Student: Here are the target and the starting binder.

Target, a type IV pilin from an unclassified Acinetobacter: MKKSQLRAAQNDLVALSLVFENYYQRNLSYPNVDYADTNALIASTAFPQWSPSKKEIFEFSSAKVNAGKGYELLATAKSSSNLNGCILKITNTNTRTATTSCEGKTSW

Starting nanobody: QVQLVESGGGLVQAGDSLRLSCAASGRTSDLKTVAWFRQAPGKEREFVAAISLFIGLIYYADSVRGRFTISKDNAKNTVNLRMNSLKSEDTAIYYCAADSIFHLFDDIRPENFRYWGQGTQVTVSS

Here is the predicted structure of the unmutated complex.
């Protein structure tokens, strides 16, 4: 159960990273705006049809880096979940890190 | 360009409280993490507490957990460190640092922060 939830969130982050790369190809910049939660990401017209599969377990967010020259994407386990404290991160340089609450793995 | 200015240091007795403030100015909208570090004489700069400005996560060093509280004042654009039950071991120069990267707690080290204040001295006498 935890393993499948982690893989789903990882897949959701990878899908979001591809949407961000597509945005870059069209705009020659990543979004120069932070999106603090899943609803902000889904509501944005910049990210057509991205939707996470496990929104009840993880909250998704994106942070701008270097005025739109990079990004950080996060999946943060909700405090009510059995993965509380788990944060998954992927960057525009394909660095994939995690907190130890993600079943002890610090990378993915 | 971001400028950080610490204030609130001083000489106090063991058991007293102090409140440090870190005022940020300049292009602060890109900041994601603010941290307090401290450096005692003859020692390396060490982590004290950090707050994510992006999603509100807070981390403390074990040596200060339960005694220190980090918080953000959005109206004043300051990050504050309330230090209760001070001990002589807390004597150090306290530095505010900030960065535009969201740091997971294993990445909260001095070399990962771009912006630094000049520091404020806290001295705790017994």
């Amino acid at each position: 159960m935890k393993k499948s939830q982690l893989r789903a969130a990882q897949n959701d982050l990878v899908a979001l990273s591809l949407v961000f790369e597509n945005y870059y190809q069209r705009n020659l910049s990543y979004p120069n705006v932070d999106y603090a939660d899943t609803n902000a990401l889904i509501a944005s017209t910049a990210f057509p049809q991205w939707s996470p599969s496990k929104k009840e377990i993880f909250e998704f967010s994106s942070a701008k880096v270097n005025a739109g020259k990079g990004y950080e994407l996060l999946a943060t386990a909700k405090s009510s979940s059995n993965l509380n404290g788990c944060i998954l991160k992927i960057t525009n340089t394909n660095t994939r890190t995690a907190t130890t609450s993600c079943e002890g793995k610090t990378s993915w | 360009q971001v400028q950080l200015v610490e204030s609130g240091g001083g000489l106090v007795q063991a058991g007293d409280s102090l409140r440090l403030s870190c005022a940020a100015s300049g292009r602060t909208s890109d900041l994601k993490t603010v941290a307090w570090f401290r450096q005692a004489p003859g020692k390396e700069r060490e982590f004290v507490a950090a707050i994510s400005l992006f999603i509100g996560l807070i981390y403390y060093a074990d040596s200060v957990r339960g005694r220190f509280t980090i918080s953000k004042d959005n109206a004043k654009n300051t990050v504050n460190l309330r230090m209760n039950s001070l001990k002589s071991e807390d004597t150090a120069i306290y530095y505010c640092a900030a960065d535009s990267i969201f740091h997971l707690f294993d990445d909260i080290r001095p070399e990962n922060f771009r912006y630094w204040g000049q520091g404020t001295q806290v001295t705790v006498s017994s």

Where do they meet?

Tutor: On a face formed by the target's strands, including Ser61 to Val65, Glu72, Leu74, Ile87, Lys89 and Thr97, and bordered by loop residues such as Asp34 and Asn66. Numbering is sequential along each chain, not by an antibody scheme. All structures and binding effects here are computed, not measured. Each variant is compared with the template, the best design so far.

Student: What does lysine in place of the nanobody's Phe54, in CDR2, do?

Tutor: It is predicted to be strongly deleterious, leaving no reliable bound arrangement. The phenylalanine lies against the target's Asp34 to Ala36, Ser61 to Ala63 and Leu74. A flexible, charged chain probably covers that patch poorly, even with Asp34 nearby.

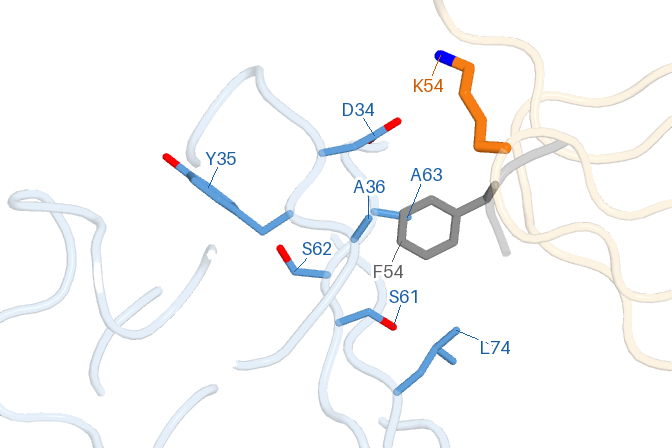
Lysine in place of Phe54, overlaid on the template's pose near target Asp34, Ala63 and Leu74, with old side chains gray, new ones orange and target residues blue. Each close-up shows one of several predicted models, with close polar atoms joined by dashes; only those that persist from model to model count as bonds in the text.

Student: And proline in place of Phe102, in CDR3?

Tutor: The predicted effect is strongly negative. Phe102 touches the target's Leu74, and its backbone hydrogen-bonds to Glu72 and Lys89. Proline lacks a backbone NH and restricts the loop, which may be why this variant finds no dependable placement.

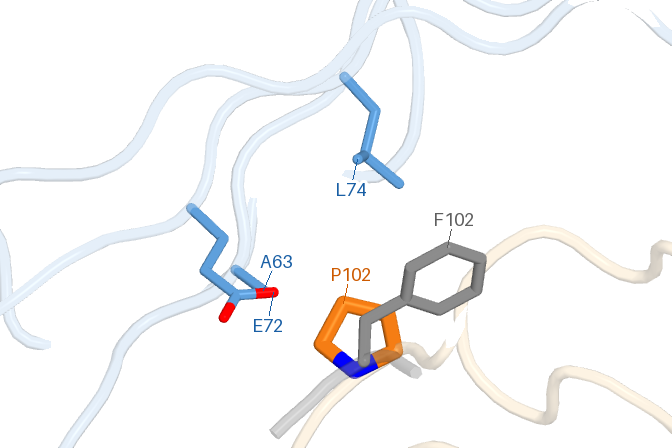
Proline in place of Phe102, by target Ala63, Glu72 and Leu74.

Student: Suppose that proline comes with glutamate in place of Ser100 and histidine in place of Ile101?

Tutor: That variant is predicted to bind better and becomes the template. Pro102 rests against the target's Ala63, Glu72 and Leu74, keeping the backbone bond to Lys89 but not to Glu72. His101 inherits isoleucine's contacts with Val65 and Glu72, while Glu100 grazes Lys64 to Asn66, where serine had no lasting contact. The binder's Ile55 also gains Leu74 as Phe54 loses it. Proline's value evidently depends on its neighbours, though their contributions can't be separated.

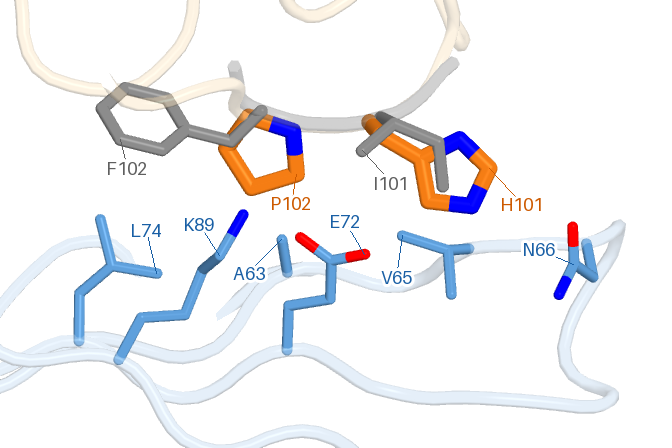
Proline in place of Phe102 and histidine in place of Ile101, near target Val65, Glu72, Leu74 and Lys89.

Student: What about tyrosine in place of Phe54, leucine in place of Glu100 and glutamate in place of Pro102?

Tutor: It is predicted to bind far worse, with no trustworthy pose. Glu102 could be repelled by the target's Glu72, which proline touches, and tyrosine's hydroxyl might crowd the patch around Ser62. Neither is tested alone.

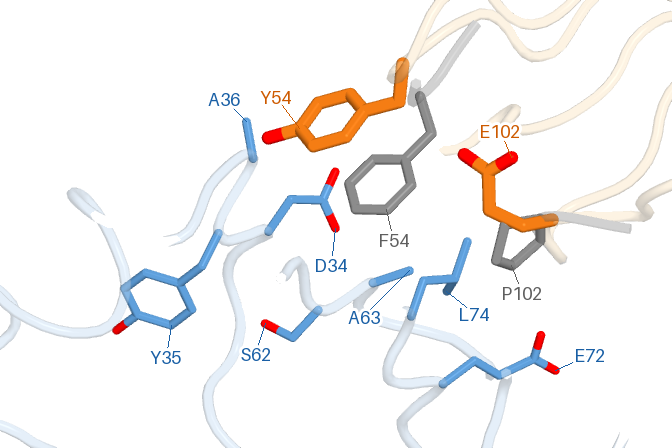
Tyrosine in place of Phe54 and glutamate in place of Pro102, overlaid on the template's pose near target Asp34, Ala63 and Glu72.

Student: How does asparagine in place of Leu104, in CDR3, fare?

Tutor: It is predicted to be highly deleterious, and the binder's placement becomes uncertain. Leucine sits among the target's Ile87, Lys89 and Thr97 to Thr99. The carbon-rich parts of those residues probably suit a hydrophobic partner better than an amide.

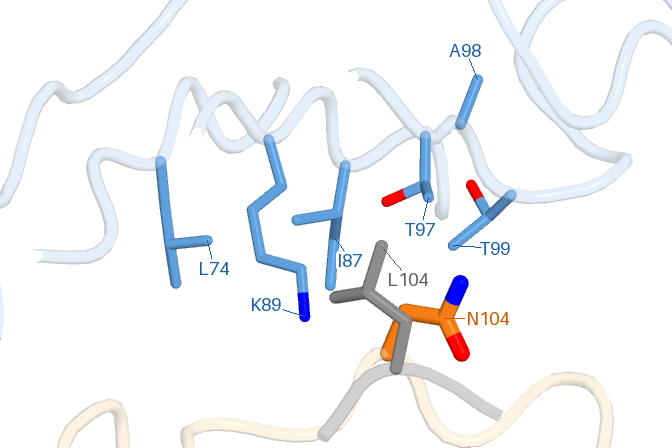
Asparagine in place of Leu104, among target Ile87, Lys89 and Thr97 to Thr99.

Student: Take tryptophan in place of Asp30, in CDR1, with valine in place of Ile55, in CDR2.

Tutor: The predicted effect is sharply negative, and no convincing complex emerges. Tryptophan cannot make aspartate's salt bridge to the target's Lys64, and valine has less reach toward Leu74 than isoleucine. Either could matter.

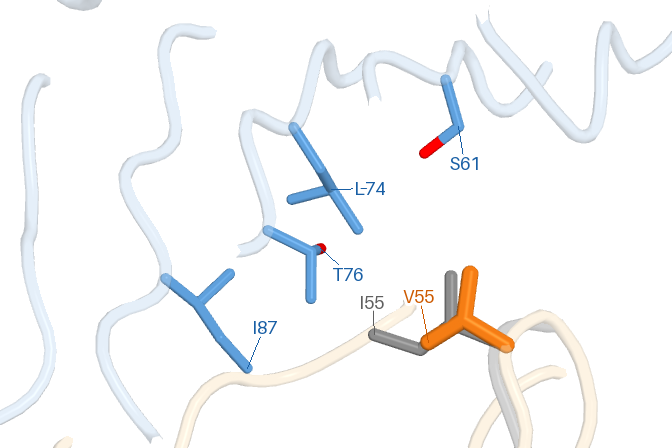
Valine in place of Ile55, near target Leu74 and Ile87.

Student: And threonine in place of Asp30, leucine in place of Phe54 and tyrosine in place of Glu100?

Tutor: This variant is predicted to bind much worse, again without a reliable pose. It removes both acids near the target's Lys64 and the ring lying on Ser61 to Ala63, so no single cause stands out.

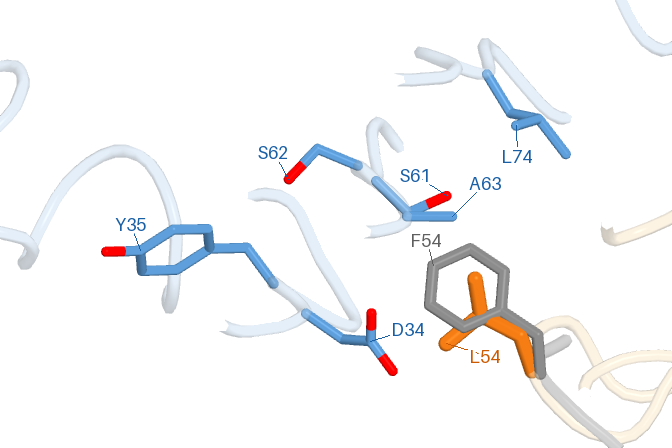
Leucine in place of Phe54, overlaid on the template's pose by target Asp34 and Ser61 to Ala63.

Student: What of leucine in place of Ile55 and threonine in place of Ile58, both in CDR2?

Tutor: The pair is predicted to be beneficial and carries forward. Leu55 touches the target's Leu74 as isoleucine did, position 58 makes no lasting contact either way, and the binder's Leu57 loosens from Ile87. These contacts don't explain the gain.

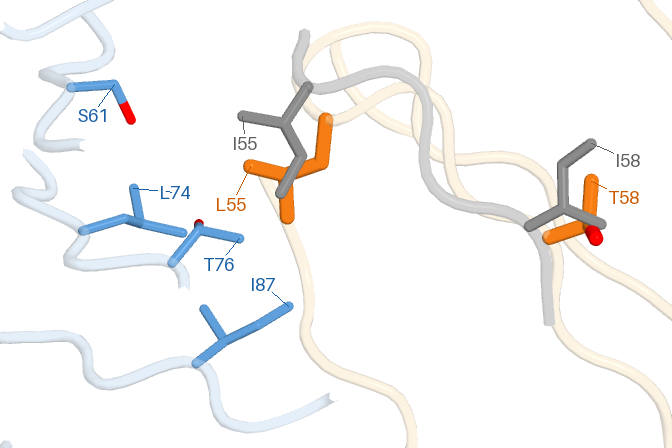
Leucine in place of Ile55 and threonine in place of Ile58, with target Leu74 and Ile87.

Student: Then threonine in place of Asp30, with serine in place of Asp106 in CDR3?

Tutor: The predicted effect is heavily negative, leaving the docking unresolved. Asp106 only brushes the target's Thr106, so losing Asp30's salt bridge to Lys64 is the more obvious suspect, though it isn't isolated.

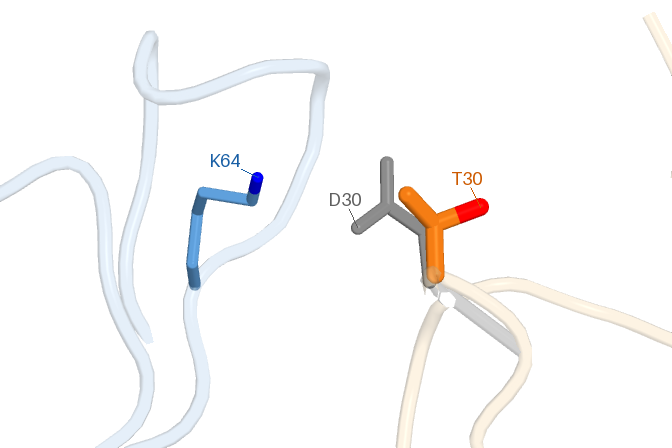
Threonine in place of Asp30, overlaid on the template's pose beside target Lys64.

Student: How about methionine in place of Leu57, glutamine in place of Leu104 and valine in place of Asp106?

Tutor: It is predicted to bind far worse, despite new contacts. Met57 settles against the target's Ile87, Val106 meets Thr99, and Gln104 hydrogen-bonds to Thr97 and the Thr99 backbone. But leucine's contact with Ala98 goes, as do Pro102's backbone bond to Lys89 and a bond that Glu100 makes to the Asn66 backbone in this template. The new polar contacts may not repay those losses.

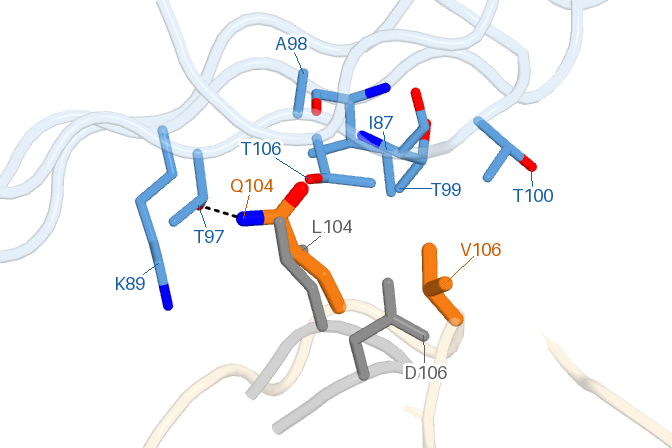
Glutamine in place of Leu104 and valine in place of Asp106, near target Ile87, Thr97 and Thr99.

Student: And leucine in place of Glu100, with threonine in place of Asp106?

Tutor: Together they are predicted to be severely deleterious, with no credible bound arrangement. Leucine's side chain cannot hydrogen-bond to the target's Asn66 backbone. Asp106 has little contact to lose, but its replacement may contribute.

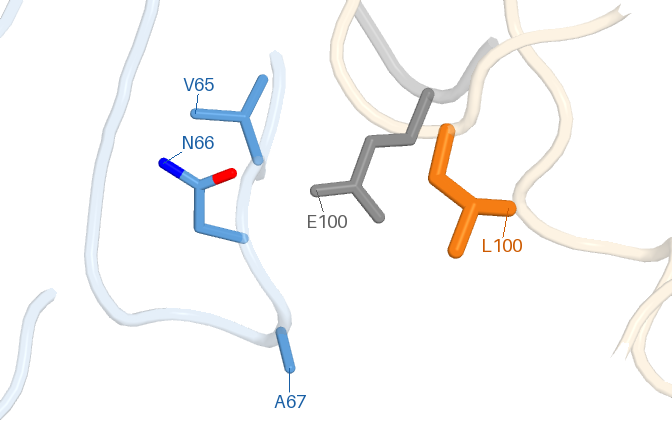
Leucine in place of Glu100, overlaid on the template's pose by target Val65 to Ala67.

Student: What does glutamate in place of Asp107, in CDR3, do?

Tutor: The predicted effect is positive, and this becomes the template. Aspartate only skims the target's Lys89, whereas glutamate forms a salt bridge with it and a hydrogen bond to Thr97. One extra methylene apparently brings the same charge within reach.

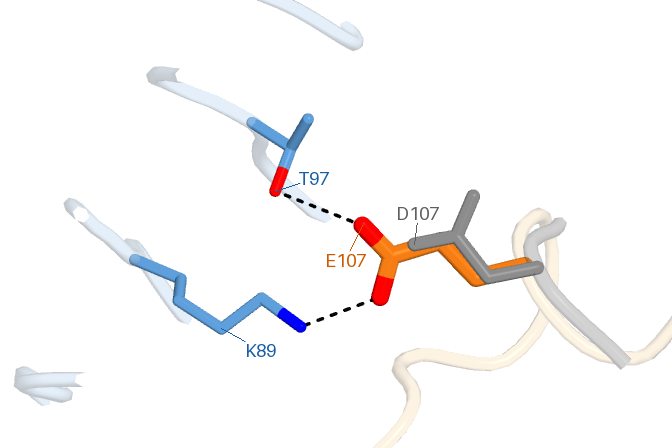
Glutamate in place of Asp107, with target Lys89 and Thr97.

Student: And phenylalanine in place of Glu100?

Tutor: It is predicted to bind worse. The hydrogen bond to the target's Asn66 backbone disappears, and the ring merely grazes Lys64. This edge seems to favor a hydrogen-bond acceptor over hydrophobic bulk.

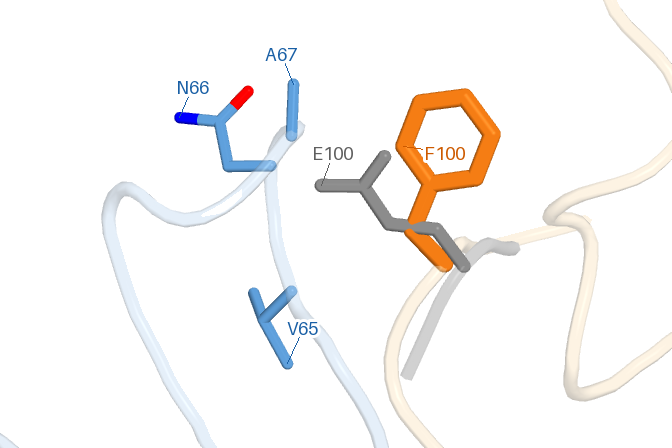
Phenylalanine in place of Glu100, by target Val65 to Ala67.

Student: What about phenylalanine in place of Leu57, in CDR2?

Tutor: That is predicted to be neutral, so the template keeps leucine. The ring lies against the target's Thr76 and Ile87, where leucine only brushed Ile87, and the binder's Phe54 and Leu55 gain contacts too. More contact need not improve the prediction.

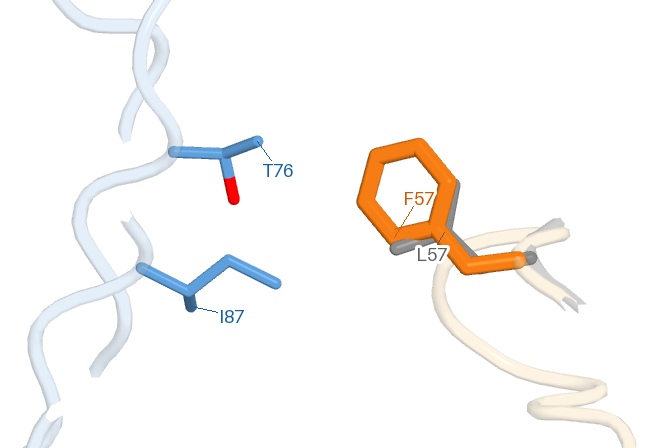
Phenylalanine in place of Leu57, beside target Thr76 and Ile87.

Student: Consider serine in place of Asp30 and isoleucine in place of Phe54.

Tutor: The combination is predicted to be deleterious. Serine loses the salt bridge to the target's Lys64. Isoleucine still touches Asp34 and Ala63 but not Ser61 or Ser62, suggesting that a flat ring covers this strand better. Either loss could be responsible.

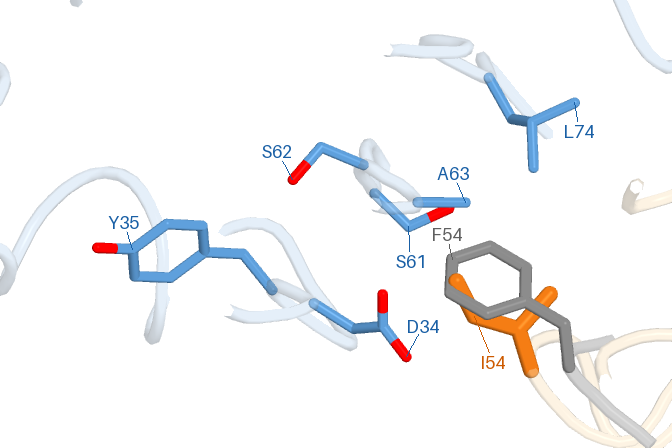
Isoleucine in place of Phe54, near target Asp34 and Ser61 to Ala63.

Student: And threonine in place of Phe54, phenylalanine in place of Leu57 and arginine in place of Asp106?

Tutor: The predicted effect is strongly negative, with no dependable pose. Phe57 was tolerated alone, so suspicion falls on shrinking the side chain over the target's Ser61 to Ala63, or on reversing the binder's charge at 106.

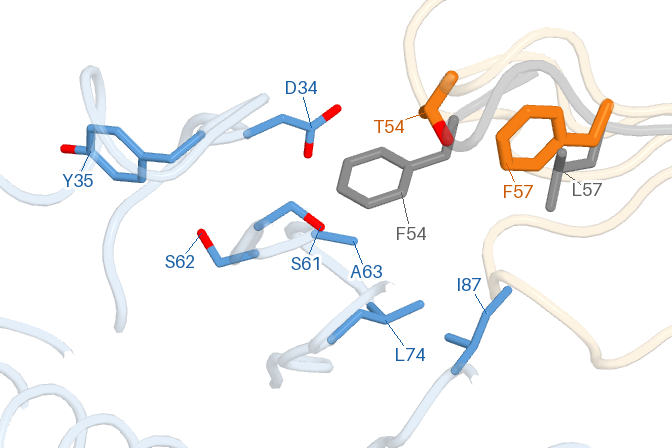
Threonine in place of Phe54 and phenylalanine in place of Leu57, overlaid on the template's pose near target Ala63 and Ile87.

Student: What about arginine in place of Lys32, in CDR1, with phenylalanine in place of Pro102?

Tutor: It is predicted to bind much worse. Arginine preserves lysine's salt bridge to the target's Asp34 and its contacts with Ala63 and the Lys64 backbone. Phe102 regains the backbone bond to Glu72 and touches Leu74, but leaves Ala63. Meanwhile Asp30 loses Lys64, Glu100 loses Asn66 and Leu104 loses Lys89. One change or both may shift the loops.

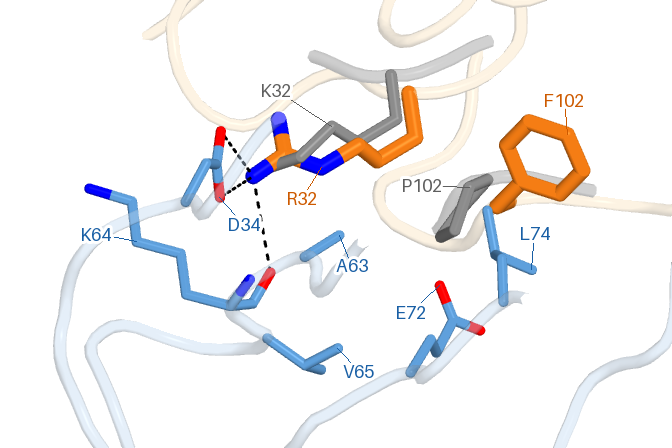
Phenylalanine in place of Pro102 and arginine in place of Lys32, near target Asp34, Lys64 and Glu72.

Student: Which design comes out best?

Tutor: The one carrying Leu55, Thr58, Glu100, His101, Pro102 and Glu107. It is predicted to bind far better than the start, with a confidently modelled interface.

Final nanobody: QVQLVESGGGLVQAGDSLRLSCAASGRTSDLKTVAWFRQAPGKEREFVAAISLFLGLTYYADSVRGRFTISKDNAKNTVNLRMNSLKSEDTAIYYCAADEHPHLFDEIRPENFRYWGQGTQVTVSS

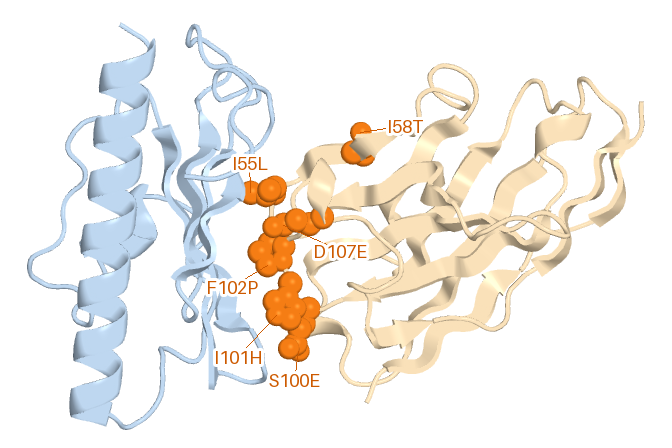
The final complex, with the target pale blue, the binder pale orange and changed side chains as orange spheres.

Student: So what does this target want from a binder?

Tutor: The predictions favor hydrophobic cover of its strands: Phe54 over the target's Ser61 to Ala63, Leu55 on Leu74, and Leu104 between Ile87 and Thr97 to Thr99. They favor Pro102 near Glu72 when accompanied by Glu100 and His101. Around these, they favor matched polar partners: the binder's Asp30 for Lys64, Lys32 for Asp34, Glu100 for the Asn66 backbone, and an acid at 107 long enough to reach Lys89.

They argue against lysine at 54, an amide at 104 and hydrophobic bulk at 100. Replacing Asp30 or Asp106 also looks risky, though neither was changed alone, and a larger ring at 57 brings no predicted gain.